Nanobody variants against a B30.2/SPRY domain

Target, a B30.2/SPRY domain-containing protein from Episquamata: FSSLSSSAPTENITLDPDTAHPRLILSEDRKSVRQGEVRQDLPDNPERFDTQTYVLGCEGFTSGRHFWEVTVGSERGWWVGVARKSVKRKGVFSSGPMEGIWVFGKRGGLIRLFSPQVLLPLKRIRVALNYEGGRVSFYDADTAALLRAFPAASFSGETLQPFFYVSAKGHLALSEGRDRQGSRFAAEYASLCHLS

Starting nanobody: QVQLVESGGGLVQAGGSLRLSCAASGFTGLITDSAWYRQAPGKQRELVAAILDDGYTIYADFVKGRFTISRGNAKNTVYLQMNSLSVEDTAVYYCATGILDGYGNFHDYWGQGTQVTVSS

Modelled complex:
Amino acid sequence: FSSLSSSAPTENITLDPDTAHPRLILSEDRKSVRQGEVRQDLPDNPERFDTQTYVLGCEGFTSGRHFWEVTVGSERGWWVGVARKSVKRKGVFSSGPMEGIWVFGKRGGLIRLFSPQVLLPLKRIRVALNYEGGRVSFYDADTAALLRAFPAASFSGETLQPFFYVSAKGHLALSEGRDRQGSRFAAEYASLCHLS
Amino acid sequence: QVQLVESGGGLVQAGGSLRLSCAASGFTGLITDSAWYRQAPGKQRELVAAILDDGYTIYADFVKGRFTISRGNAKNTVYLQMNSLSVEDTAVYYCATGILDGYGNFHDYWGQGTQVTVSS
Repeated sequence: FSSLSSSAPTENITLDPDTAHPRLILSEDRKSVRQGEVRQDLPDNPERFDTQTYVLGCEGFTSGRHFWEVTVGSERGWWVGVARKSVKRKGVFSSGPMEGIWVFGKRGGLIRLFSPQVLLPLKRIRVALNYEGGRVSFYDADTAALLRAFPAASFSGETLQPFFYVSAKGHLALSEGRDRQGSRFAAEYASLCHLS
Repeated sequence: QVQLVESGGGLVQAGGSLRLSCAASGFTGLITDSAWYRQAPGKQRELVAAILDDGYTIYADFVKGRFTISRGNAKNTVYLQMNSLSVEDTAVYYCATGILDGYGNFHDYWGQGTQVTVSS
């Protein structure tokens, strides 16, 4: 089938703490993030987002087809998607394909800025990356409904990483990855970001 | 003080057209996404149309191709062209706009609403 199913292989994404905005609080296993009320005393390293409350996943993709799933809250804003590794880190900037960012999500509060045909609060979002096809797509992970698909883009020569935003008091969590048989990966993946 | 001011509402006969406008002022930062919502008496507020930062548009099913959301070159004005109006379209129409401030936070703002009344 061309449709996505719960048995399709998915990546075991973890969050990269070196990229996280200082208001973002990552879980110990790097599988969830929330925005806290205060700015943590963290280094202003070049890869850290210093203004917009963004964080990247550890995994970098330069080829192939990849899927991952994110559990999102119903009451606050969140974005999920991919970004070029070369995306701007400092200051305020727009978030779209011209900036190297492909996302789906909503702002907090009462505004719902995704497909109104979805009748329920979204719980799990599947992000689909087709690197060679230049395509990023988003599905409801429970119903397989297509929520958004971007027009084809050229990713050639760039590494793409998972990308996340949470609003004030917002949160999201990454699902554990699954292999072709549906078996879950070990939690040890959280340490892979910093292999030299 | 951020203000969103809707205009263009009024009384129109069924089958007619209206163009709603919403102008944003008094803000600092970047305008991101904009949307039109409506609320009929005794009903919950519902999304009519949205236009995202990258120009992607979203329409509610009941629009059925009759409405078009767009925005001006500077993004501080958003429009809703409404054609083939029916009595079921009678409601107060609200614009909403997201603003990304200089601290990296998104804020949603709402207008006061403009009445659209469709007579049979």

The site consisted mostly of target loops, notably those around V92 and R107, with W79 and R148 contributed by strands. In the starting design, binder D33 and D54 formed salt bridges with target R107 and R148, respectively, while binder L30 and L100 lay against target V92. Numbering is sequential along each chain and follows no antibody scheme. All structures and outcomes here were computed, and none was measured experimentally. Each variant was compared with the parent sequence, the best design up to that point.

1. G104L, in CDR3, weakened the modelled interaction. The glycine had only grazed target T51, Q52 and V92, and with leucine the nanobody could not be placed reliably. The loop may need glycine's small size or backbone freedom here.

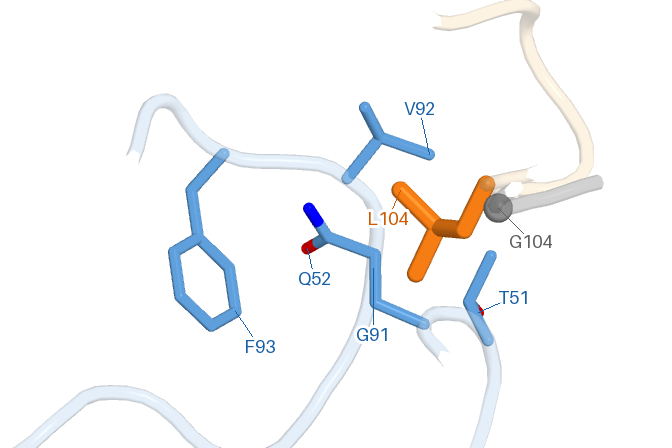
G104L laid onto the parent's pose near target T51, Q52 and V92, with the old residue gray, the new one orange and target residues blue. Only one of the repeated predictions is pictured each time, with dashes for its possible hydrogen bonds; the text counts only contacts that most of the models share.

2. Predicted affinity decreased with L30V in CDR1 and L52V in CDR2. Binder L30 had rested against target V92 and F93, and binder L52 had brushed target R148. The variant had no dependable binding geometry. Shorter side chains may have lost reach, but neither mutation was tested alone.

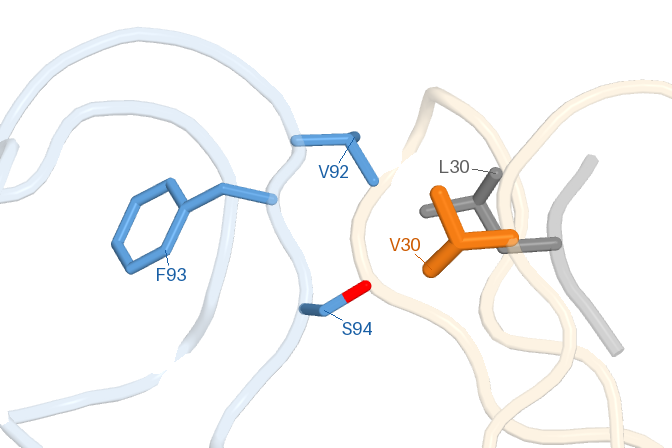
L30V beside target V92, F93 and S94.

3. F106L, in CDR3, lowered predicted affinity. The phenylalanine had nestled against target W79, R107 and Y165, and the leucine variant's placement was uncertain. Those neighbors suit an aromatic ring, which may have mattered in this particular parent sequence.

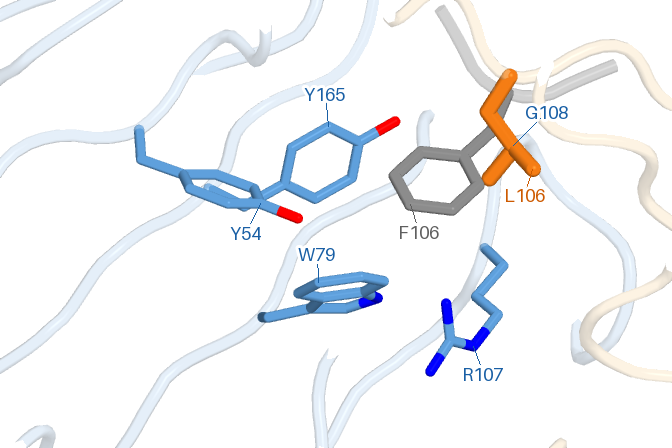
F106L near target W79, R107 and Y165.

4. With G104R in CDR3, the modelled interaction got weaker. Glycine's light contacts with target T51, Q52 and V92 gave way to an unreliable complex. Since both a hydrophobic and a charged replacement fared worse, size or backbone shape seemed a likelier cause than polarity.

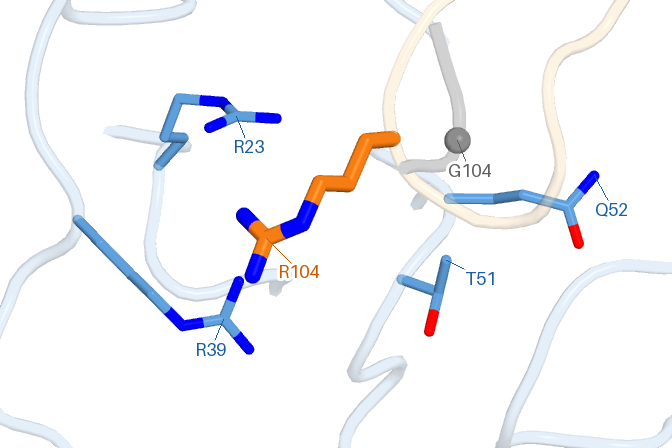
G104R laid onto the parent's pose near target R23, R39, T51 and Q52.

5. The CDR3 pair G98E and F106Y left predicted affinity about the same. Binder position 98, previously without a steady contact, gained a salt bridge to target R107. The tyrosine kept the ring's contacts with target R107 and Y165 but lost W79. Further contacts appeared with target S95, L110 and I111. Gains and losses may have cancelled, and the starting design remained the parent sequence.

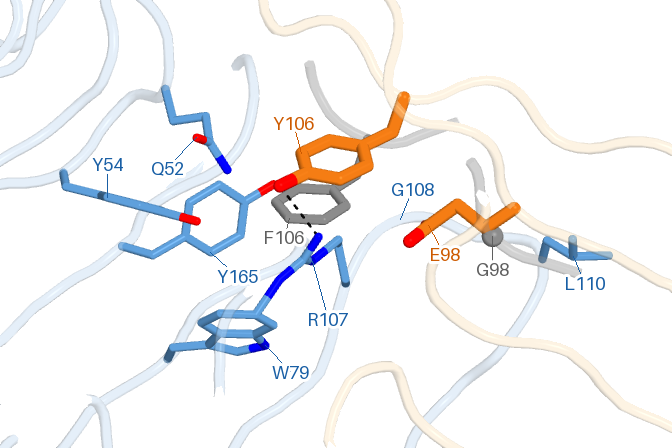
F106Y and G98E among target W79, R107, L110 and Y165.

6. D53E in CDR2 and G98S in CDR3 strengthened the modelled interaction. The aspartate had scarcely reached target S95, whereas the glutamate lay against target S94 and hydrogen-bonded to it and to the S95 backbone. The new serine lightly touched target L110, and binder D33, A35 and A50 settled against target I111. Glutamate's extra length plausibly helped, although the pairing left its share uncertain. Both mutations were carried forward.

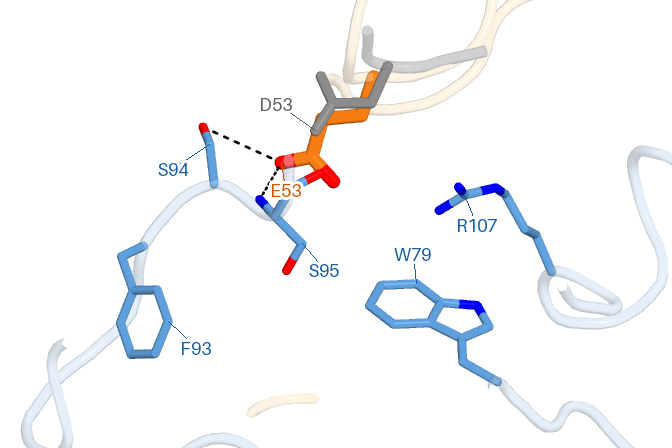
D53E near target W79, S94, S95 and R107.

7. Combining L30Y in CDR1 with Y56D in CDR2 decreased predicted affinity sharply. Binder L30 had contacted target V92 and F93, and binder Y56 had lain against target R148. No trustworthy complex emerged. Crowding at position 30 or loss of the ring at 56 could have been responsible, and an added acid near the arginine did not rescue the pair.

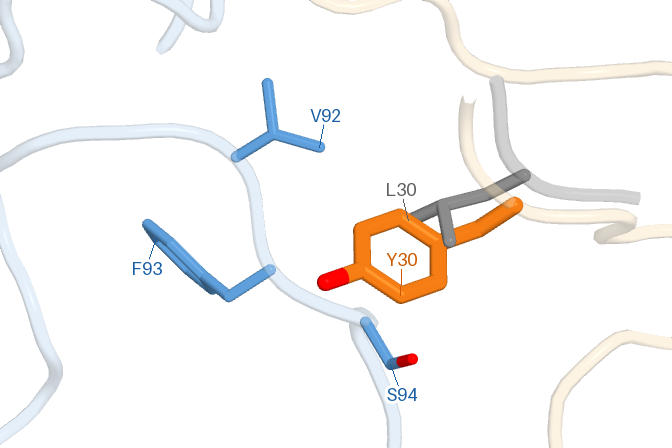
L30Y beside target V92, F93 and S94.

8. Predicted affinity increased with Y103G and F106M, both in CDR3. Binder position 103 skimmed target R23 and T51 before and after. In this parent, binder F106 had contacted target W79 and Y165, while the methionine lay against target R107 instead. Binder D33 lost its salt bridge to that arginine, and binder A35 lost contact with target I111. A flexible side chain may have fitted R107 better, or shedding a little-used tyrosine may have eased the loop. Both mutations entered the parent sequence.

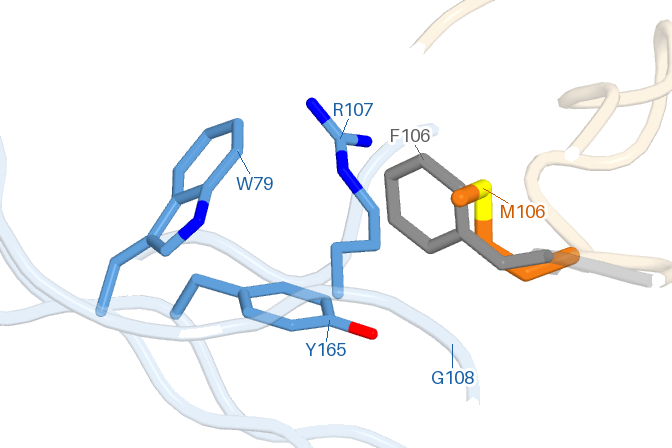
F106M among target W79, R107, G108 and Y165.

9. A50V in CDR2 with G103L in CDR3 made the modelled interaction weaker. The alanine had sat snugly against target I111, but the larger valine made only marginal contact. Binder position 103 kept a faint contact with target T51 and lost the one with R23. Added hydrophobic bulk brought no better packing and may have displaced either loop.

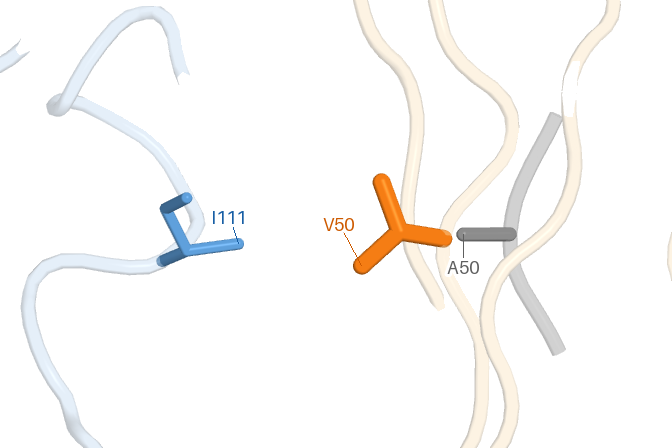
A50V next to target I111.

10. D54Y, in CDR2, caused a large drop in predicted affinity. It removed the salt bridge to target R148, and the nanobody could no longer be positioned with confidence. This single mutation suggested that the charge pair was an anchor, though tyrosine's bulk may have added to the cost.

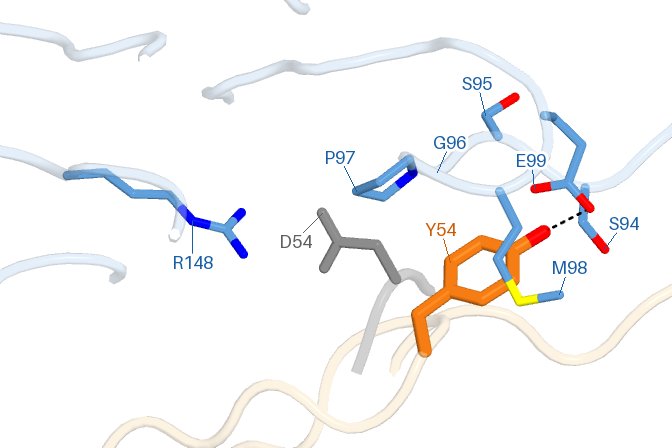
D54Y near target R148 and residues S94 to E99.

11. The modelled interaction weakened with S98L and M106Y in CDR3. Binder position 98 traded a light contact with target L110 for packing against R107, while binder position 106 moved from target R107 to W79. Binder D33 regained its salt bridge, and binder A50 reached target F114. However, target L110 lost both a backbone hydrogen bond from binder Y37 and contact with binder A96, which may have outweighed the gains.

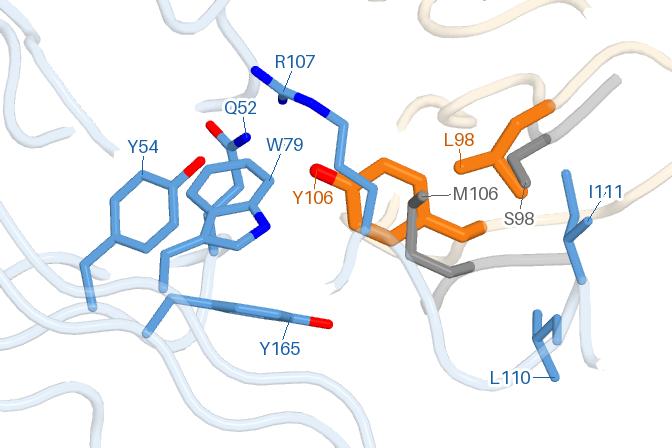
M106Y and S98L among target W79, R107, L110 and Y165.

12. L100V, in CDR3, raised predicted affinity. The leucine had contacted target Q52 and V92, and the valine kept V92 while exchanging Q52 for R107. The shorter, branched side chain probably fitted better between the two target loops, where the arginine's hydrocarbon stem offers a nonpolar surface. The mutation was kept.

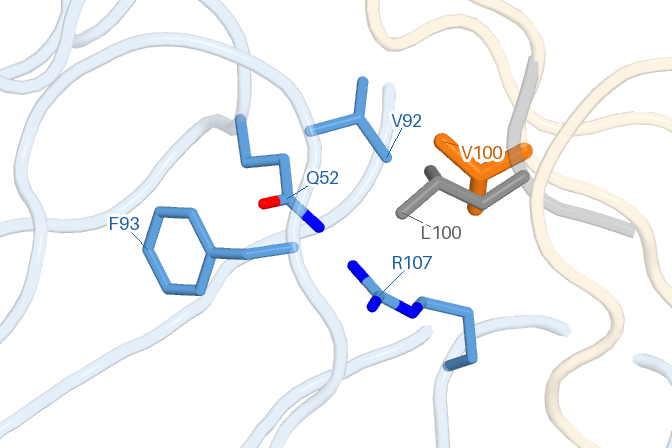
L100V near target Q52, V92, F93 and R107.

13. With L30Y in CDR1 and E53D in CDR2, the modelled interaction became far weaker. Binder L30 had rested on target V92 and S94. Binder E53 had by now been touching target W79, hydrogen-bonding to S95 and forming a salt bridge with R107. The variant gave no credible arrangement. Aspartate may have been too short to span those partners, but L30Y also featured in variant 7 and could have explained much of the loss.

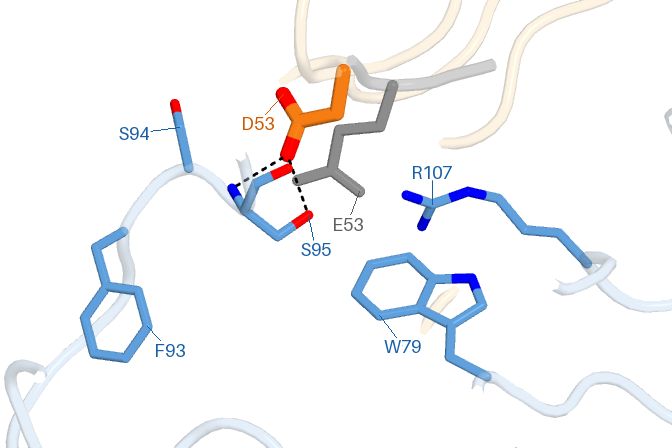
E53D near target W79, S94, S95 and R107.

14. Predicted affinity fell steeply with M106Y and D108V in CDR3. The tyrosine gave up methionine's contact with target R107 and only brushed target Q52, Y54 and W79. The valine sat closer against target L110 than the aspartate had. Binder D33 swapped its hydrogen bond to the R107 backbone for a salt bridge, binder T32 left R107, and binder E53 shifted from target W79 to S94. This rearrangement apparently cost more than the new packing, including that of binder L30 on target F93, could repay.

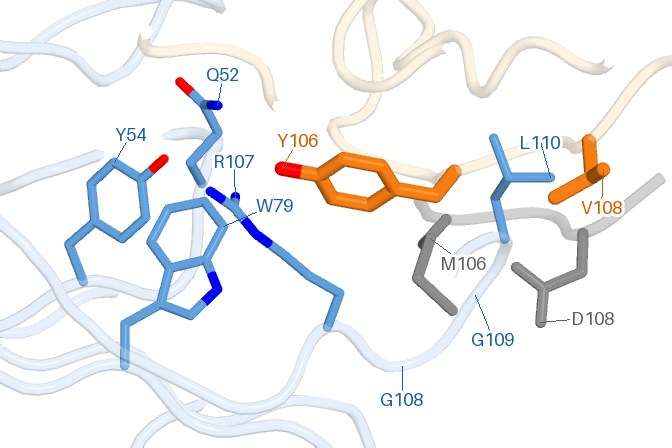
M106Y and D108V among target Q52, Y54, W79, R107 and L110.

15. G103N and M106L, in CDR3, left the modelled interaction essentially unchanged. The asparagine grazed target R23 and T51, where glycine had grazed only T51, and the leucine preserved methionine's contact with target R107. Leucine thus seemed acceptable here, unlike in variant 3, suggesting that the surrounding sequence mattered. Neither mutation was retained.

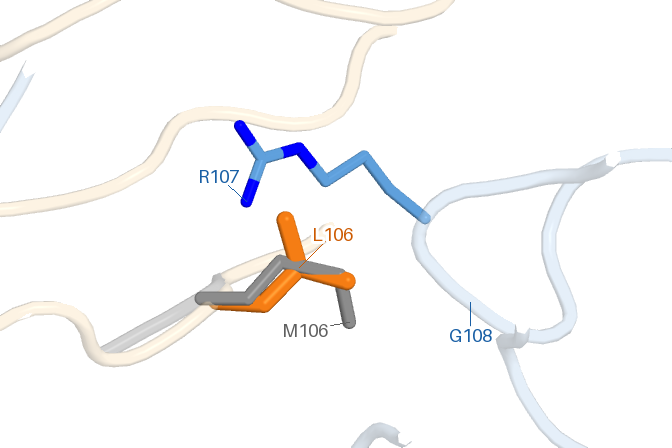
M106L beside target R107 and G108.

16. M106Y alone, in CDR3, greatly decreased predicted affinity. The side chain moved from target R107 to Y165. Binder D33 and Y56 lost their hydrogen bonds to the backbones of target R107 and L147, respectively, although D33 regained its salt bridge. Binder E53 shifted its packing from target W79 to S94 and S95. The ring appeared to unsettle this parent's wider interface, which could also account for variant 14.

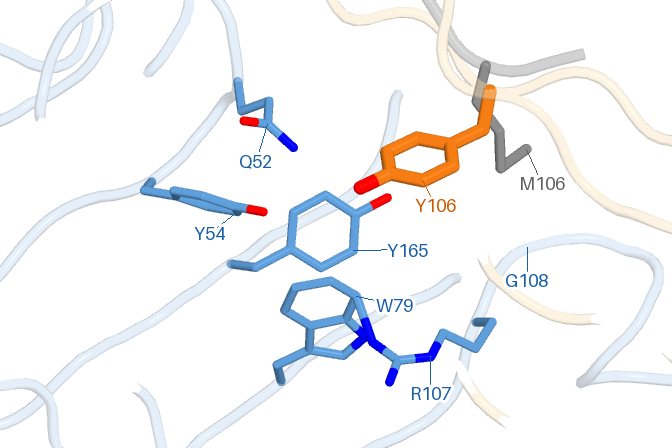
M106Y among target W79, R107 and Y165.

The best design was variant 12, which carried D53E, G98S, L100V, Y103G and F106M: QVQLVESGGGLVQAGGSLRLSCAASGFTGLITDSAWYRQAPGKQRELVAAILEDGYTIYADFVKGRFTISRGNAKNTVYLQMNSLSVEDTAVYYCATSIVDGGGNMHDYWGQGTQVTVSS

Its modelled interaction was far stronger than that of the starting design, although the interface was predicted with only moderate confidence.

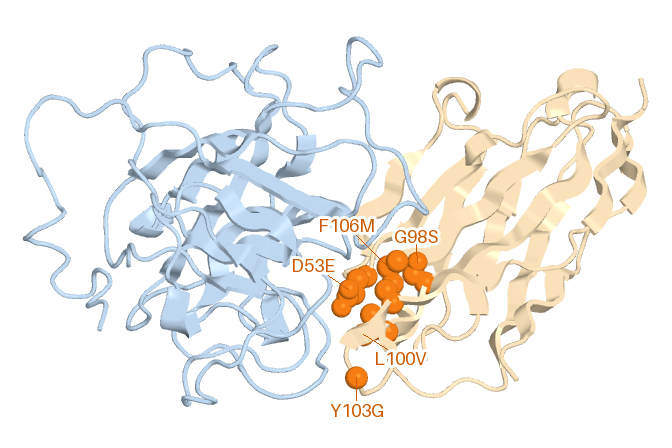
The final complex, with the target pale blue, the binder pale orange and the side chains that differ from the start as orange spheres.

The predictions favored a binder that surrounded target R107, using T32 and D33 from CDR1, a long acidic side chain at 53, a compact valine at 100 and methionine or perhaps leucine at 106. Binder E53 also linked target W79 and S95. Target R148 was served by an acid at binder position 54 and an aromatic ring at 56. Binder Y37, A96 and W110 covered target L110, the small binder A50 met target I111, and binder L30 met target V92.

The predictions disfavored replacing binder G104 with a large residue, exchanging D54 for tyrosine, or placing tyrosine at 106 in the final background. Tyrosine at 30 and extra bulk at 50 were suspect too, though tested only in pairs. The salt bridge from binder D33 was a poor guide by itself, since it returned in several variants with lower predicted affinity. Keeping close packing and backbone hydrogen bonds around target R107 and L110 appeared to matter more.